Scientist: A tryptophan on a helix stands out at this site on the damage-inducible protein DinB from Thalassospira. The binder is a nanobody, numbered sequentially along its chain.

The target sequence is MNAAYFQMLARYNQWANNHVLAACQTLEQVDLDAPREAFFPSITKTLNHLLVADTLWVARLRGEVLNRALDDVPWPLFEDYKAARLACDQDLIALVDGLSDADLSKTIAYKTVAGTPYETSCHIILGHVFNHQTHHRGQVHSQLMSAGCPSLEIDLIYYALAQGYLK

The starting design is EVQLVESGGGLVQAGGSLRLSCVASGILSDRIIMAWYRQPPGNERDWVATILDDKTRYADSVKGRFTVSRDNAKNTLYLQMNSLEPEDTATYYCWDTWSDIWGQGTLVTVSS

In silico complex, binder last:
């Protein structure tokens, strides 16, 4: 697994999140906050969890400590969330672009919010970040459809088509 | 390749109207979301309006005055701007989810 693959995943992640943000932009705040039968009880809460998790992992990859609960809702208003999501996605791209293939095998030492120490290889952390984003983005996609949005074409293969990787 | 070309900007008196166009080419999907943004002089780019199929939404500052629409046969996004105010002075950009690029922008100046 190489740095170029993760660079592609970081850009796909931004592209897919831009689709989700654009769909959310067609909804009023009350619809984003509306209770829904899902793992997280609203679009707003699902989006916030995903971004909180991403900011924690970015901090860990940089050797920084960020204390924030995974169920916190730091961006309850959509425009604040949108700005923070966009900034984080640019930050993820910059972080990944700064990694060599050799850096991917190095271990990252960090502590959980509860203080439990771990050492985890960089490529496992990056794999988790993008997998976790895809997992919860699928939940948001389902919630958007329940809110009346048409389905989105956000699978990785559509990104590959859009970028000209398919021949 | 995808290209977005905005046009229709210009100088207009307060209370007037303008219609902006954004011609998109090279888009391979019919499930795209398109949006208008604007950047007032010396400020950040602000969201104006979004269209997804028939679903539209507008920033509060333009609601009731601006209308976004789309002509899929011409691959063209429109922004009809009525009752223009000096605060609407900005460079207007179109954007779409498929390409995730910005057009070059078209300048709208509203004089008092």
């Amino acid at each position: 697994m190489n740095a170029a693959y993760f660079q592609m995943l970081a850009r796909y992640n931004q592209w897919a999140n831009n689709h989700v943000l654009a769909a959310c932009q067609t909804l009023e705040q009350v619809d984003l906050d509306a209770p829904r039968e899902a793992f997280f009880p609203s679009i707003t809460k699902t989006l916030n969890h995903l971004l909180v998790a991403d900011t924690l992992w970015v901090a860990r990859l940089r050797g920084e400590v960020l204390n924030r609960a995974l169920d916190d809702v730091p961006w309850p208003l959509f425009e604040d969330y949108k700005a923070a999501r966009l900034a984080c996605d640019q930050d993820l791209i910059a972080l990944v672009d700064g990694l060599s293939d050799a850096d991917l095998s190095k271990t990252i030492a960090y502590k959980t919010v509860a203080g439990t120490p771990y050492e985890t290889s960089c490529h496992i952390i990056l794999g988790h970040v993008f997998n976790h984003q895809t997992h919860h983005r699928g939940q948001v996609h389902s919630q958007l459809m329940s809110a009346g949005c048409p389905s989105l074409e956000i699978d990785l293969i559509y990104y590959a088509l859009a970028q000209g990787y398919l021949k | 390749e995808v290209q977005l070309v905005e046009s229709g900007g210009g100088l207009v008196q307060a209370g007037g109207s303008l219609r902006l166009s954004c011609v998109a080419s090279g888009i391979l999907s019919d499930r795209i979301i398109m949006a208008w943004y604007r950047q007032p002089p010396g400020n950040e780019r602000d969201w104006v309006a979004t269209i997804l199929d028939d679903k539209t939404r507008y920033a509060d500052s333009v609601k009731g005055r601006f209308t976004v629409s789309r002509d899929n046969a011409k691959n063209t996004l429109y922004l009809q701007m009525n009752s223009l105010e000096p605060e609407d002075t900005a460079t207007y950009y179109c954007w779409d989810t498929w390409s995730d690029i910005w057009g070059q922008g078209t300048l709208v100046t509203v004089s008092s």

Colleague: That is the target's Trp15, and the site also takes in neighboring helices and loops. Every structure and outcome here is computed, with no experiment behind it.

Scientist: Does changing the binder's Lys55 to Gly improve or worsen predicted binding?

Colleague: It worsens it greatly. Lys55, in CDR2, rests against the target's Thr26, and with glycine no reliable pose emerges. Losing the long side chain may remove needed support.

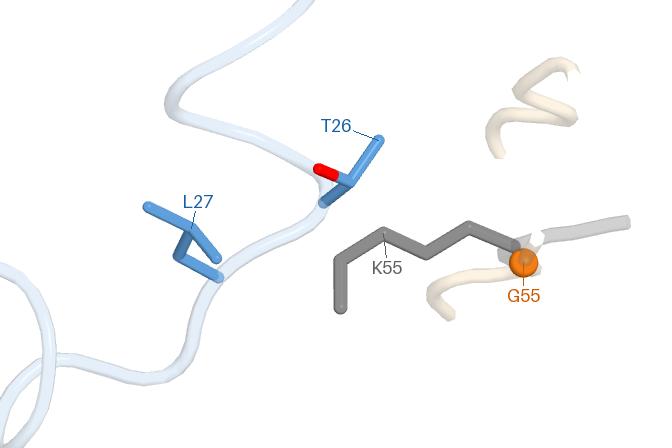
Lys55 to Gly on the earlier pose near target Thr26 and Leu27, with the old side chain gray, the new residue orange and target residues blue. Here and below, any dashes link polar atoms that lie close in one sampled model; some don't hold up in repeat predictions, and the text doesn't count them.

Scientist: Should I expect Asp53 to Leu to leave binding intact?

Colleague: No, expect a large change for the worse. Asp53 in CDR2 lies against the target's Pro150, while the leucine design has no dependable placement. Leucine usually suits proline, so that contact doesn't explain the loss.

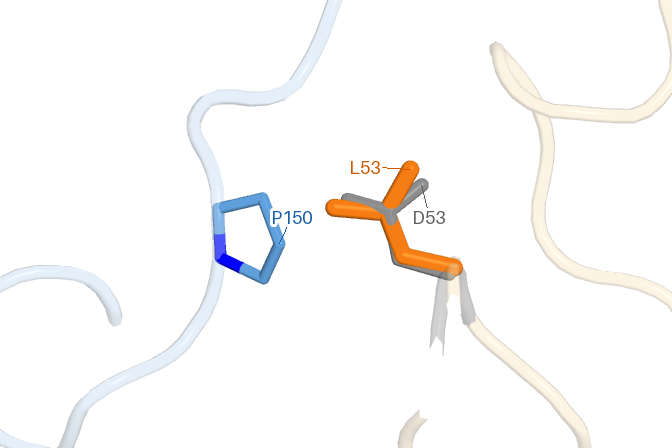
Asp53 to Leu on the earlier pose, beside target Pro150.

Scientist: What does Trp98 to Tyr do to predicted affinity?

Colleague: It lowers it sharply. Trp98 in CDR3 hydrogen-bonds through its backbone to the target's Trp15 and leans on Leu161 and Ala162. With tyrosine the pose is uncertain, perhaps because its hydroxyl suits that nonpolar patch poorly.

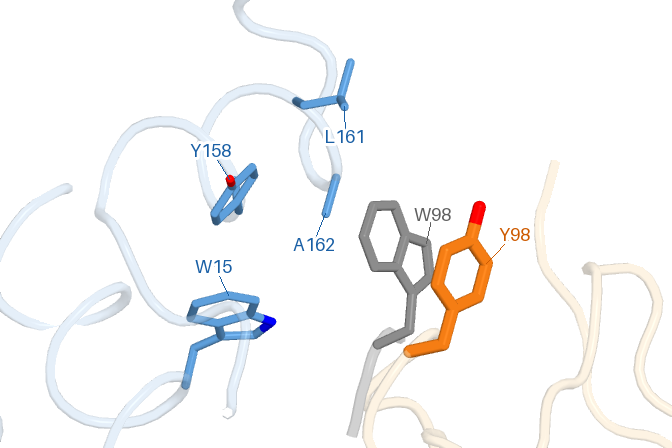
Trp98 to Tyr, with target Trp15, Tyr158, Leu161 and Ala162.

Scientist: Does Ser29 to Asn with Asp100 to Tyr sacrifice modelled binding strength?

Colleague: Yes, a great deal. Ser29 in CDR1 hydrogen-bonds to the target's Glu153, and Asp100 in CDR3 to Asn18. The new design has no convincing pose, and I can't separate the substitutions' effects.

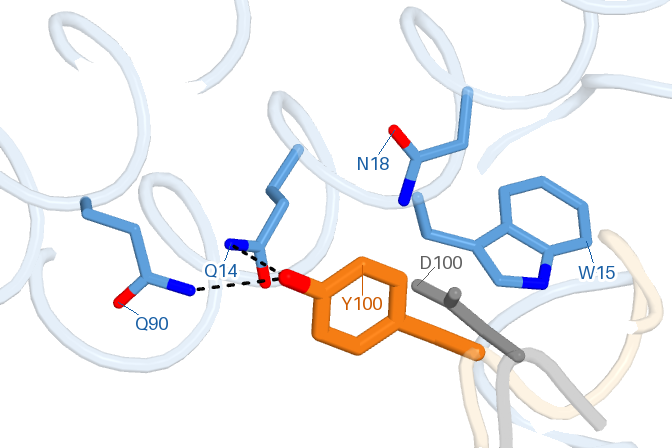
Asp100 to Tyr, with target Gln14, Trp15, Asn18 and Gln90.

Scientist: Is the Arg31 to Lys design predicted to bind worse than the running best?

Colleague: Yes, far worse. Arg31 in CDR1 hydrogen-bonds to the target's Ser151 and lies along Glu153, forming a salt bridge. Lysine keeps the charge but yields no trustworthy pose, suggesting that arginine's broad, hydrogen-bonding tip matters.

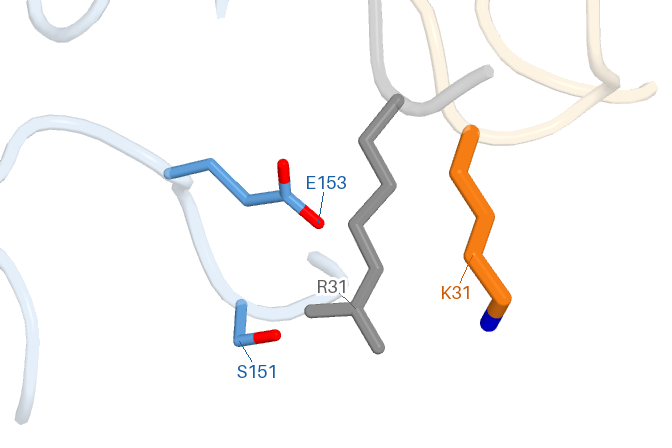
Arg31 to Lys, with target Ser151 and Glu153.

Scientist: Verdict on Leu28 to Trp with Ser29 to Lys?

Colleague: About neutral in the prediction, so neither is kept. These CDR1 positions give up their contacts with the target's Leu161 and Glu153, respectively, and find no stable replacements. Arg31 loses its Ser151 bond and its packing against Glu153, and Asp53 leaves Pro150. In possible compensation, the binder's Leu52 meets Ala23 and Thr26, and its Thr97 hydrogen-bonds to His19.

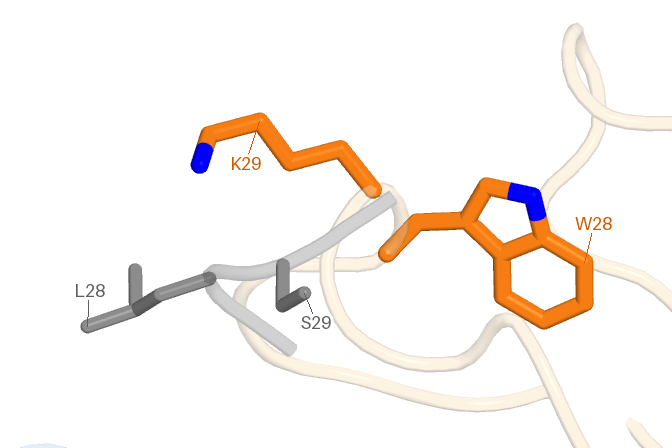
Leu28 to Trp and Ser29 to Lys, with the old binder laid onto the new pose and no target residue close enough to draw.

Scientist: Does Leu52 to Arg help or hurt predicted binding?

Colleague: It hurts badly. Leu52 in CDR2 sits against the target's Pro150, and with arginine the binder has no clear placement. A long, charged side chain may be hard to accommodate there.

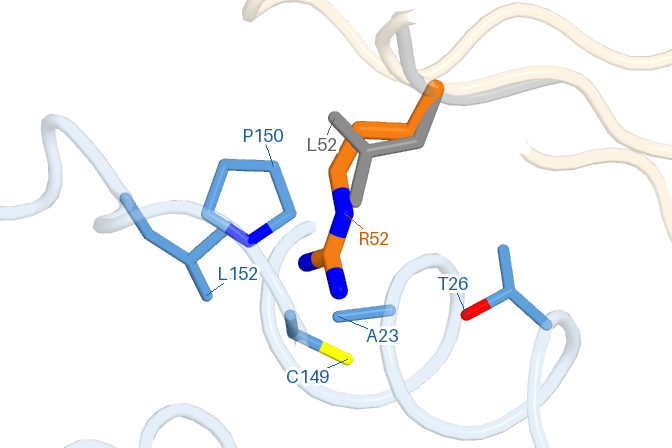
Leu52 to Arg on the earlier pose, with target Ala23, Thr26, Cys149, Pro150 and Leu152.

Scientist: Should I expect Lys55 to Asn to change binding?

Colleague: Yes, expect it to be much weaker. Lysine reaches the target's Thr26, whereas asparagine, like glycine, leaves the pose unresolved. Both lack lysine's length and charge, and either property could matter.

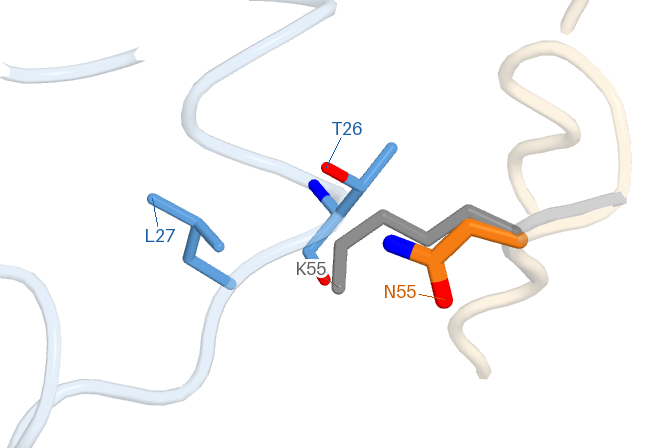
Lys55 to Asn on the earlier pose, near target Thr26 and Leu27.

Scientist: What does Leu52 to Asn do to computed affinity?

Colleague: It raises it greatly, and this becomes the running best. Asparagine touches the target's Pro150 just as leucine does, while the binder's Lys55 moves from Thr26 to Cys149. A compact polar residue may let CDR2 settle better against that loop, though the contacts hardly explain so large a gain.

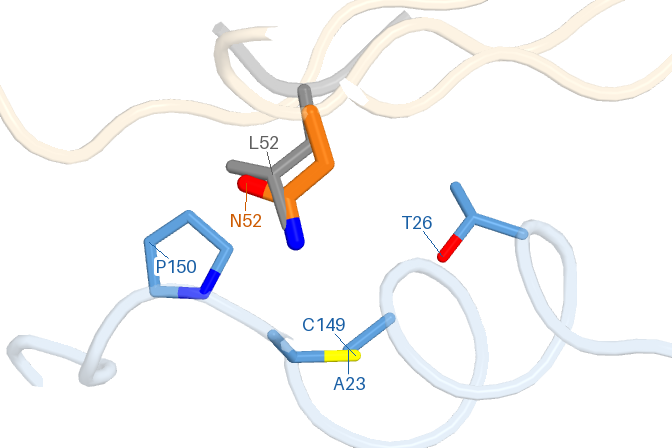
Leu52 to Asn, with target Ala23, Thr26, Cys149 and Pro150.

Scientist: Does Ser29 to Asp with Asp100 to Ile cost predicted strength?

Colleague: Yes, heavily. The original residues hydrogen-bond to the target's Glu153 and Asn18, and their replacements give no credible pose. Aspartate could repel Glu153, and isoleucine's side chain cannot hydrogen-bond, but either might be responsible.

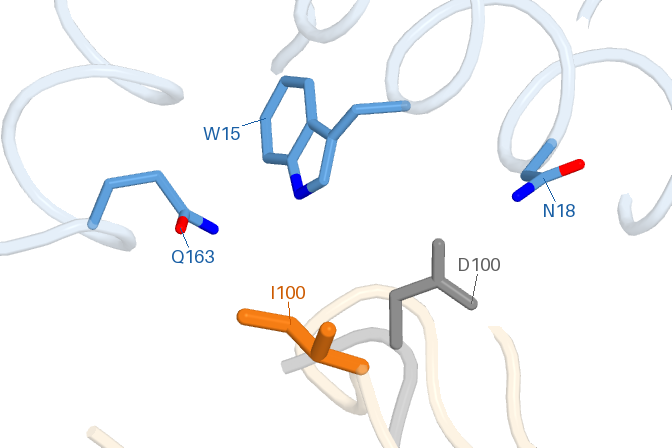
Asp100 to Ile on the earlier pose, with target Trp15, Asn18 and Gln163.

Scientist: Is the Ser29 to Tyr design worse than the running best?

Colleague: Yes, its predicted binding is far worse. Serine hydrogen-bonds to the target's Glu153, and tyrosine gives no settled pose. Its ring may put the hydroxyl out of position, although the neutral design containing Lys29 shows that this bond isn't always essential.

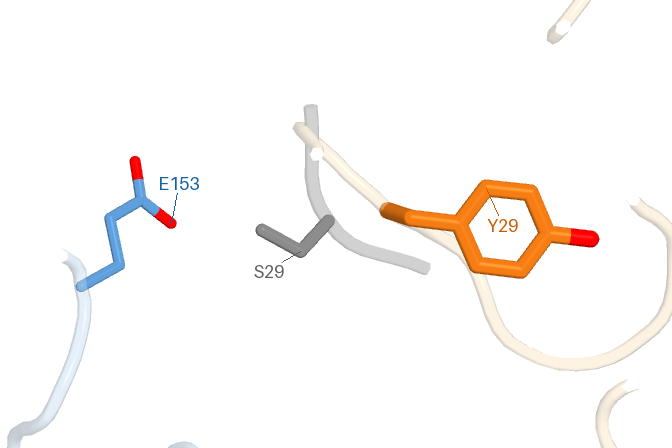
Ser29 to Tyr, beside target Glu153.

Scientist: Verdict on Arg57 to Gly?

Colleague: Beneficial in the prediction, and it joins Asn52 in the running best. Arg57 in CDR2 lies against the target's Gln25 and Thr26, hydrogen-bonds to the Gln25 backbone and forms a salt bridge with Glu28. Glycine merely grazes Gln25 and Thr26, while the binder's Thr50 gains contact with Gln25. The lost bonds would suggest the opposite outcome, so perhaps removing bulk allows a better fit.

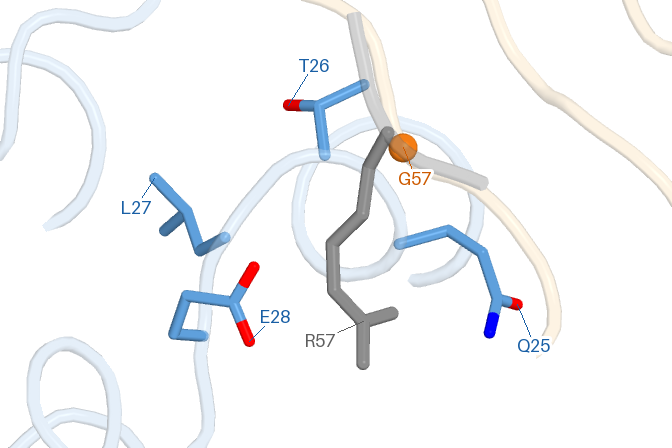
Arg57 to Gly, with target Gln25, Thr26, Leu27 and Glu28.

Scientist: Does Thr56 to Ser with Thr97 to Glu improve or worsen modelled binding?

Colleague: It worsens it severely. Thr56 in CDR2 only brushes the target's Thr26, while Thr97 in CDR3 rests on His19 and hydrogen-bonds through its backbone to Trp15. The pair leaves no reliable pose. I suspect the larger, charged glutamate, but neither substitution is isolated.

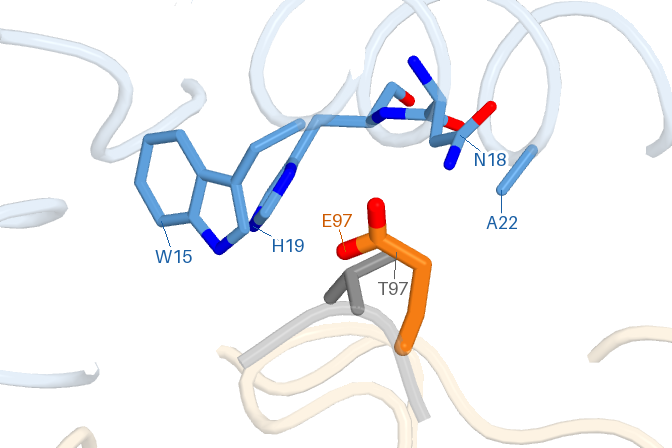
Thr97 to Glu, with target Trp15, Asn18, His19 and Ala22.

Scientist: Should I expect Trp98 to Phe to leave binding intact?

Colleague: Yes, expect little change, so the running best stands. Phenylalanine keeps the backbone bond to the target's Trp15 and the packing against Leu161 and Ala162, though the binder's Thr50 loses Gln25. A smaller ring seems sufficient when it lacks tyrosine's hydroxyl.

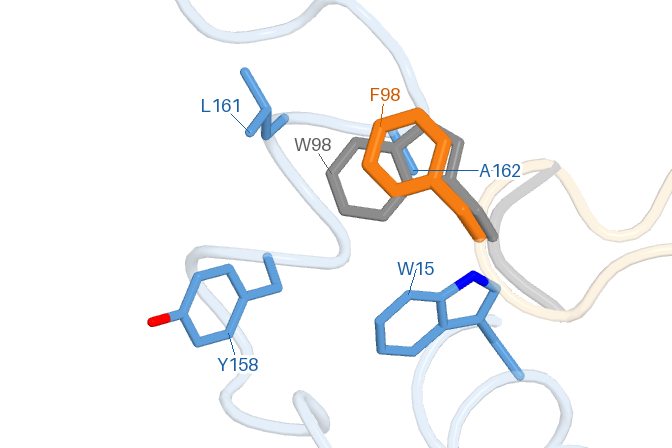
Trp98 to Phe, with target Trp15, Tyr158, Leu161 and Ala162.

Scientist: What does Ile33 to Phe with Lys55 to Leu do to predicted affinity?

Colleague: It lowers it substantially. Ile33 in CDR1 touches the target's Ala22 and Ala23, and phenylalanine extends that to Thr26, Pro150 and Leu152. Position 55 trades Gly148 and Cys149 for Thr26 and Pro150. The pose shifts, with the binder's Asn52 and Asp53 losing Pro150 and Thr50 losing Gln25. The new packing may displace a better arrangement, though I can't blame either substitution alone.

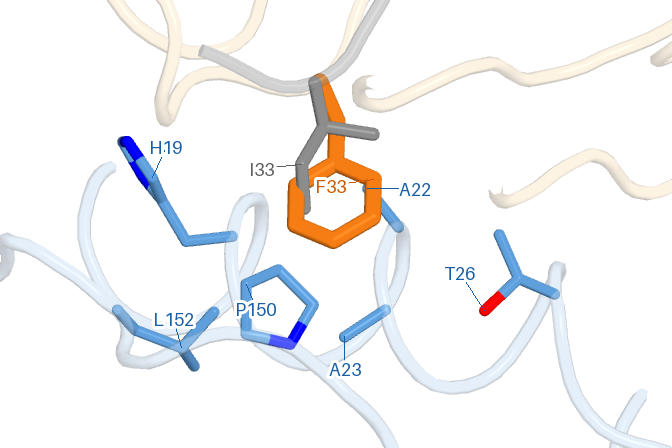
Ile33 to Phe, with target His19, Ala22, Ala23, Thr26, Pro150 and Leu152.

Scientist: Does Thr97 to Val with Trp98 to Phe sacrifice computed strength?

Colleague: No, it improves, and both enter the running best. Val97 loses threonine's backbone bond to the target's Trp15 but touches Asn18 as well as His19. Phe98 keeps its own Trp15 bond and Ala162 contact, exchanging Leu161 for packing against Trp15 and Tyr158. The binder's Thr50 moves from Gln25 to Ala22, and Ile33 leaves Ala22 and Ala23. Since Phe98 alone is neutral, the gain likely comes from valine, which resembles threonine without the hydroxyl, or from the pairing.

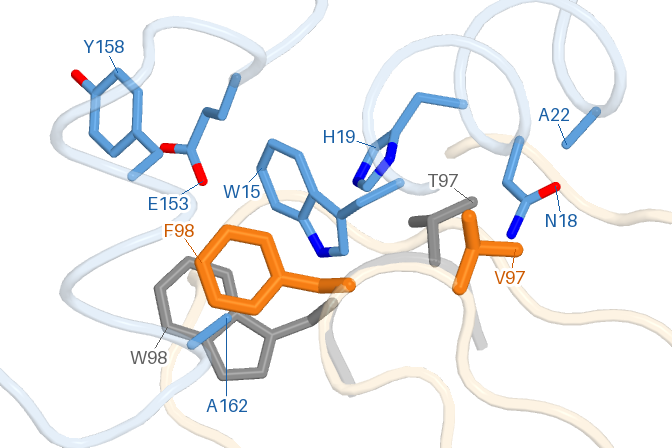
Thr97 to Val and Trp98 to Phe, with target Trp15, Asn18, His19, Ala22, Glu153, Tyr158 and Ala162.

Scientist: Is the Val97 to Leu design predicted to bind worse than the running best?

Colleague: Yes, it is worse, so valine stays. Leucine retains the target's His19 and restores the backbone bond to Trp15, but loses Asn18. Valine's shorter, branched shape appears to fit this helix better.

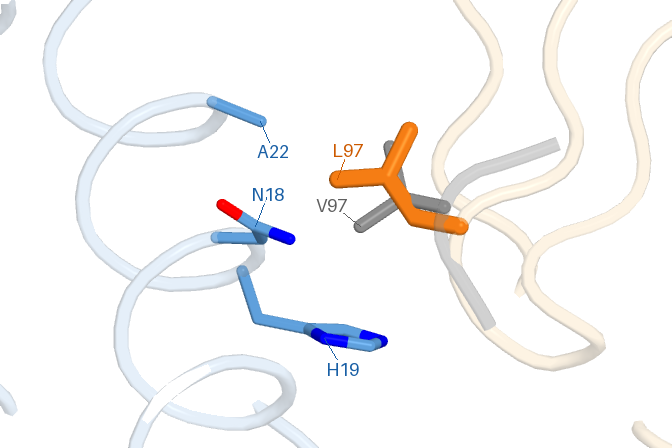
Val97 to Leu, with target Asn18, His19 and Ala22.

Scientist: Which design is best overall?

Colleague: The one carrying Leu52 to Asn, Arg57 to Gly, Thr97 to Val and Trp98 to Phe. It is predicted to bind far better than the start, with a confidently modelled interface.

Its sequence is EVQLVESGGGLVQAGGSLRLSCVASGILSDRIIMAWYRQPPGNERDWVATINDDKTGYADSVKGRFTVSRDNAKNTLYLQMNSLEPEDTATYYCWDVFSDIWGQGTLVTVSS

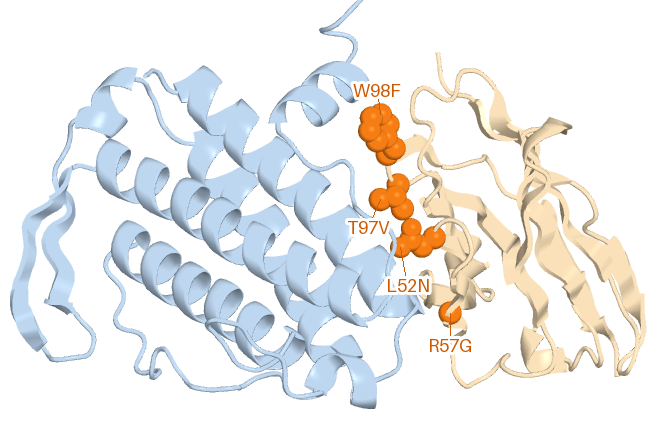
The whole final complex, with the target pale blue, the binder pale orange and the side chains that differ from the start as orange spheres.

Scientist: So what does this target want from a binder?

Colleague: In CDR3, the predictions favor a small, branched, nonpolar residue at 97 against the target's Asn18 and His19, with the binder's Trp95 also touching Asn18. Position 98 suits phenylalanine or tryptophan, its backbone bonded to the target's Trp15 and its ring near Ala162.

In CDR1, they favor Arg31 against the target's Ser151 and Glu153, supported by Ser29 at Glu153 and Leu28 at Leu161. In CDR2, they favor compact, polar Asn52 and Asp53 beside the target's Pro150, a long Lys55 reaching Thr26, Gly148 and Cys149, and glycine at 57. Thr50 rests on the target's Ala22 and Thr26. From the framework, Tyr37 hydrogen-bonds to the target's Lys82, Trp47 lies against Gln25, and Lys63 forms a salt bridge with Glu28.

The predictions argue against tyrosine at 29 or 98, lysine at 31, arginine at 52, leucine at 53 or 97, and shortening Lys55. Here they seem to reward a close fit more than extra bulk or extra polar bonds.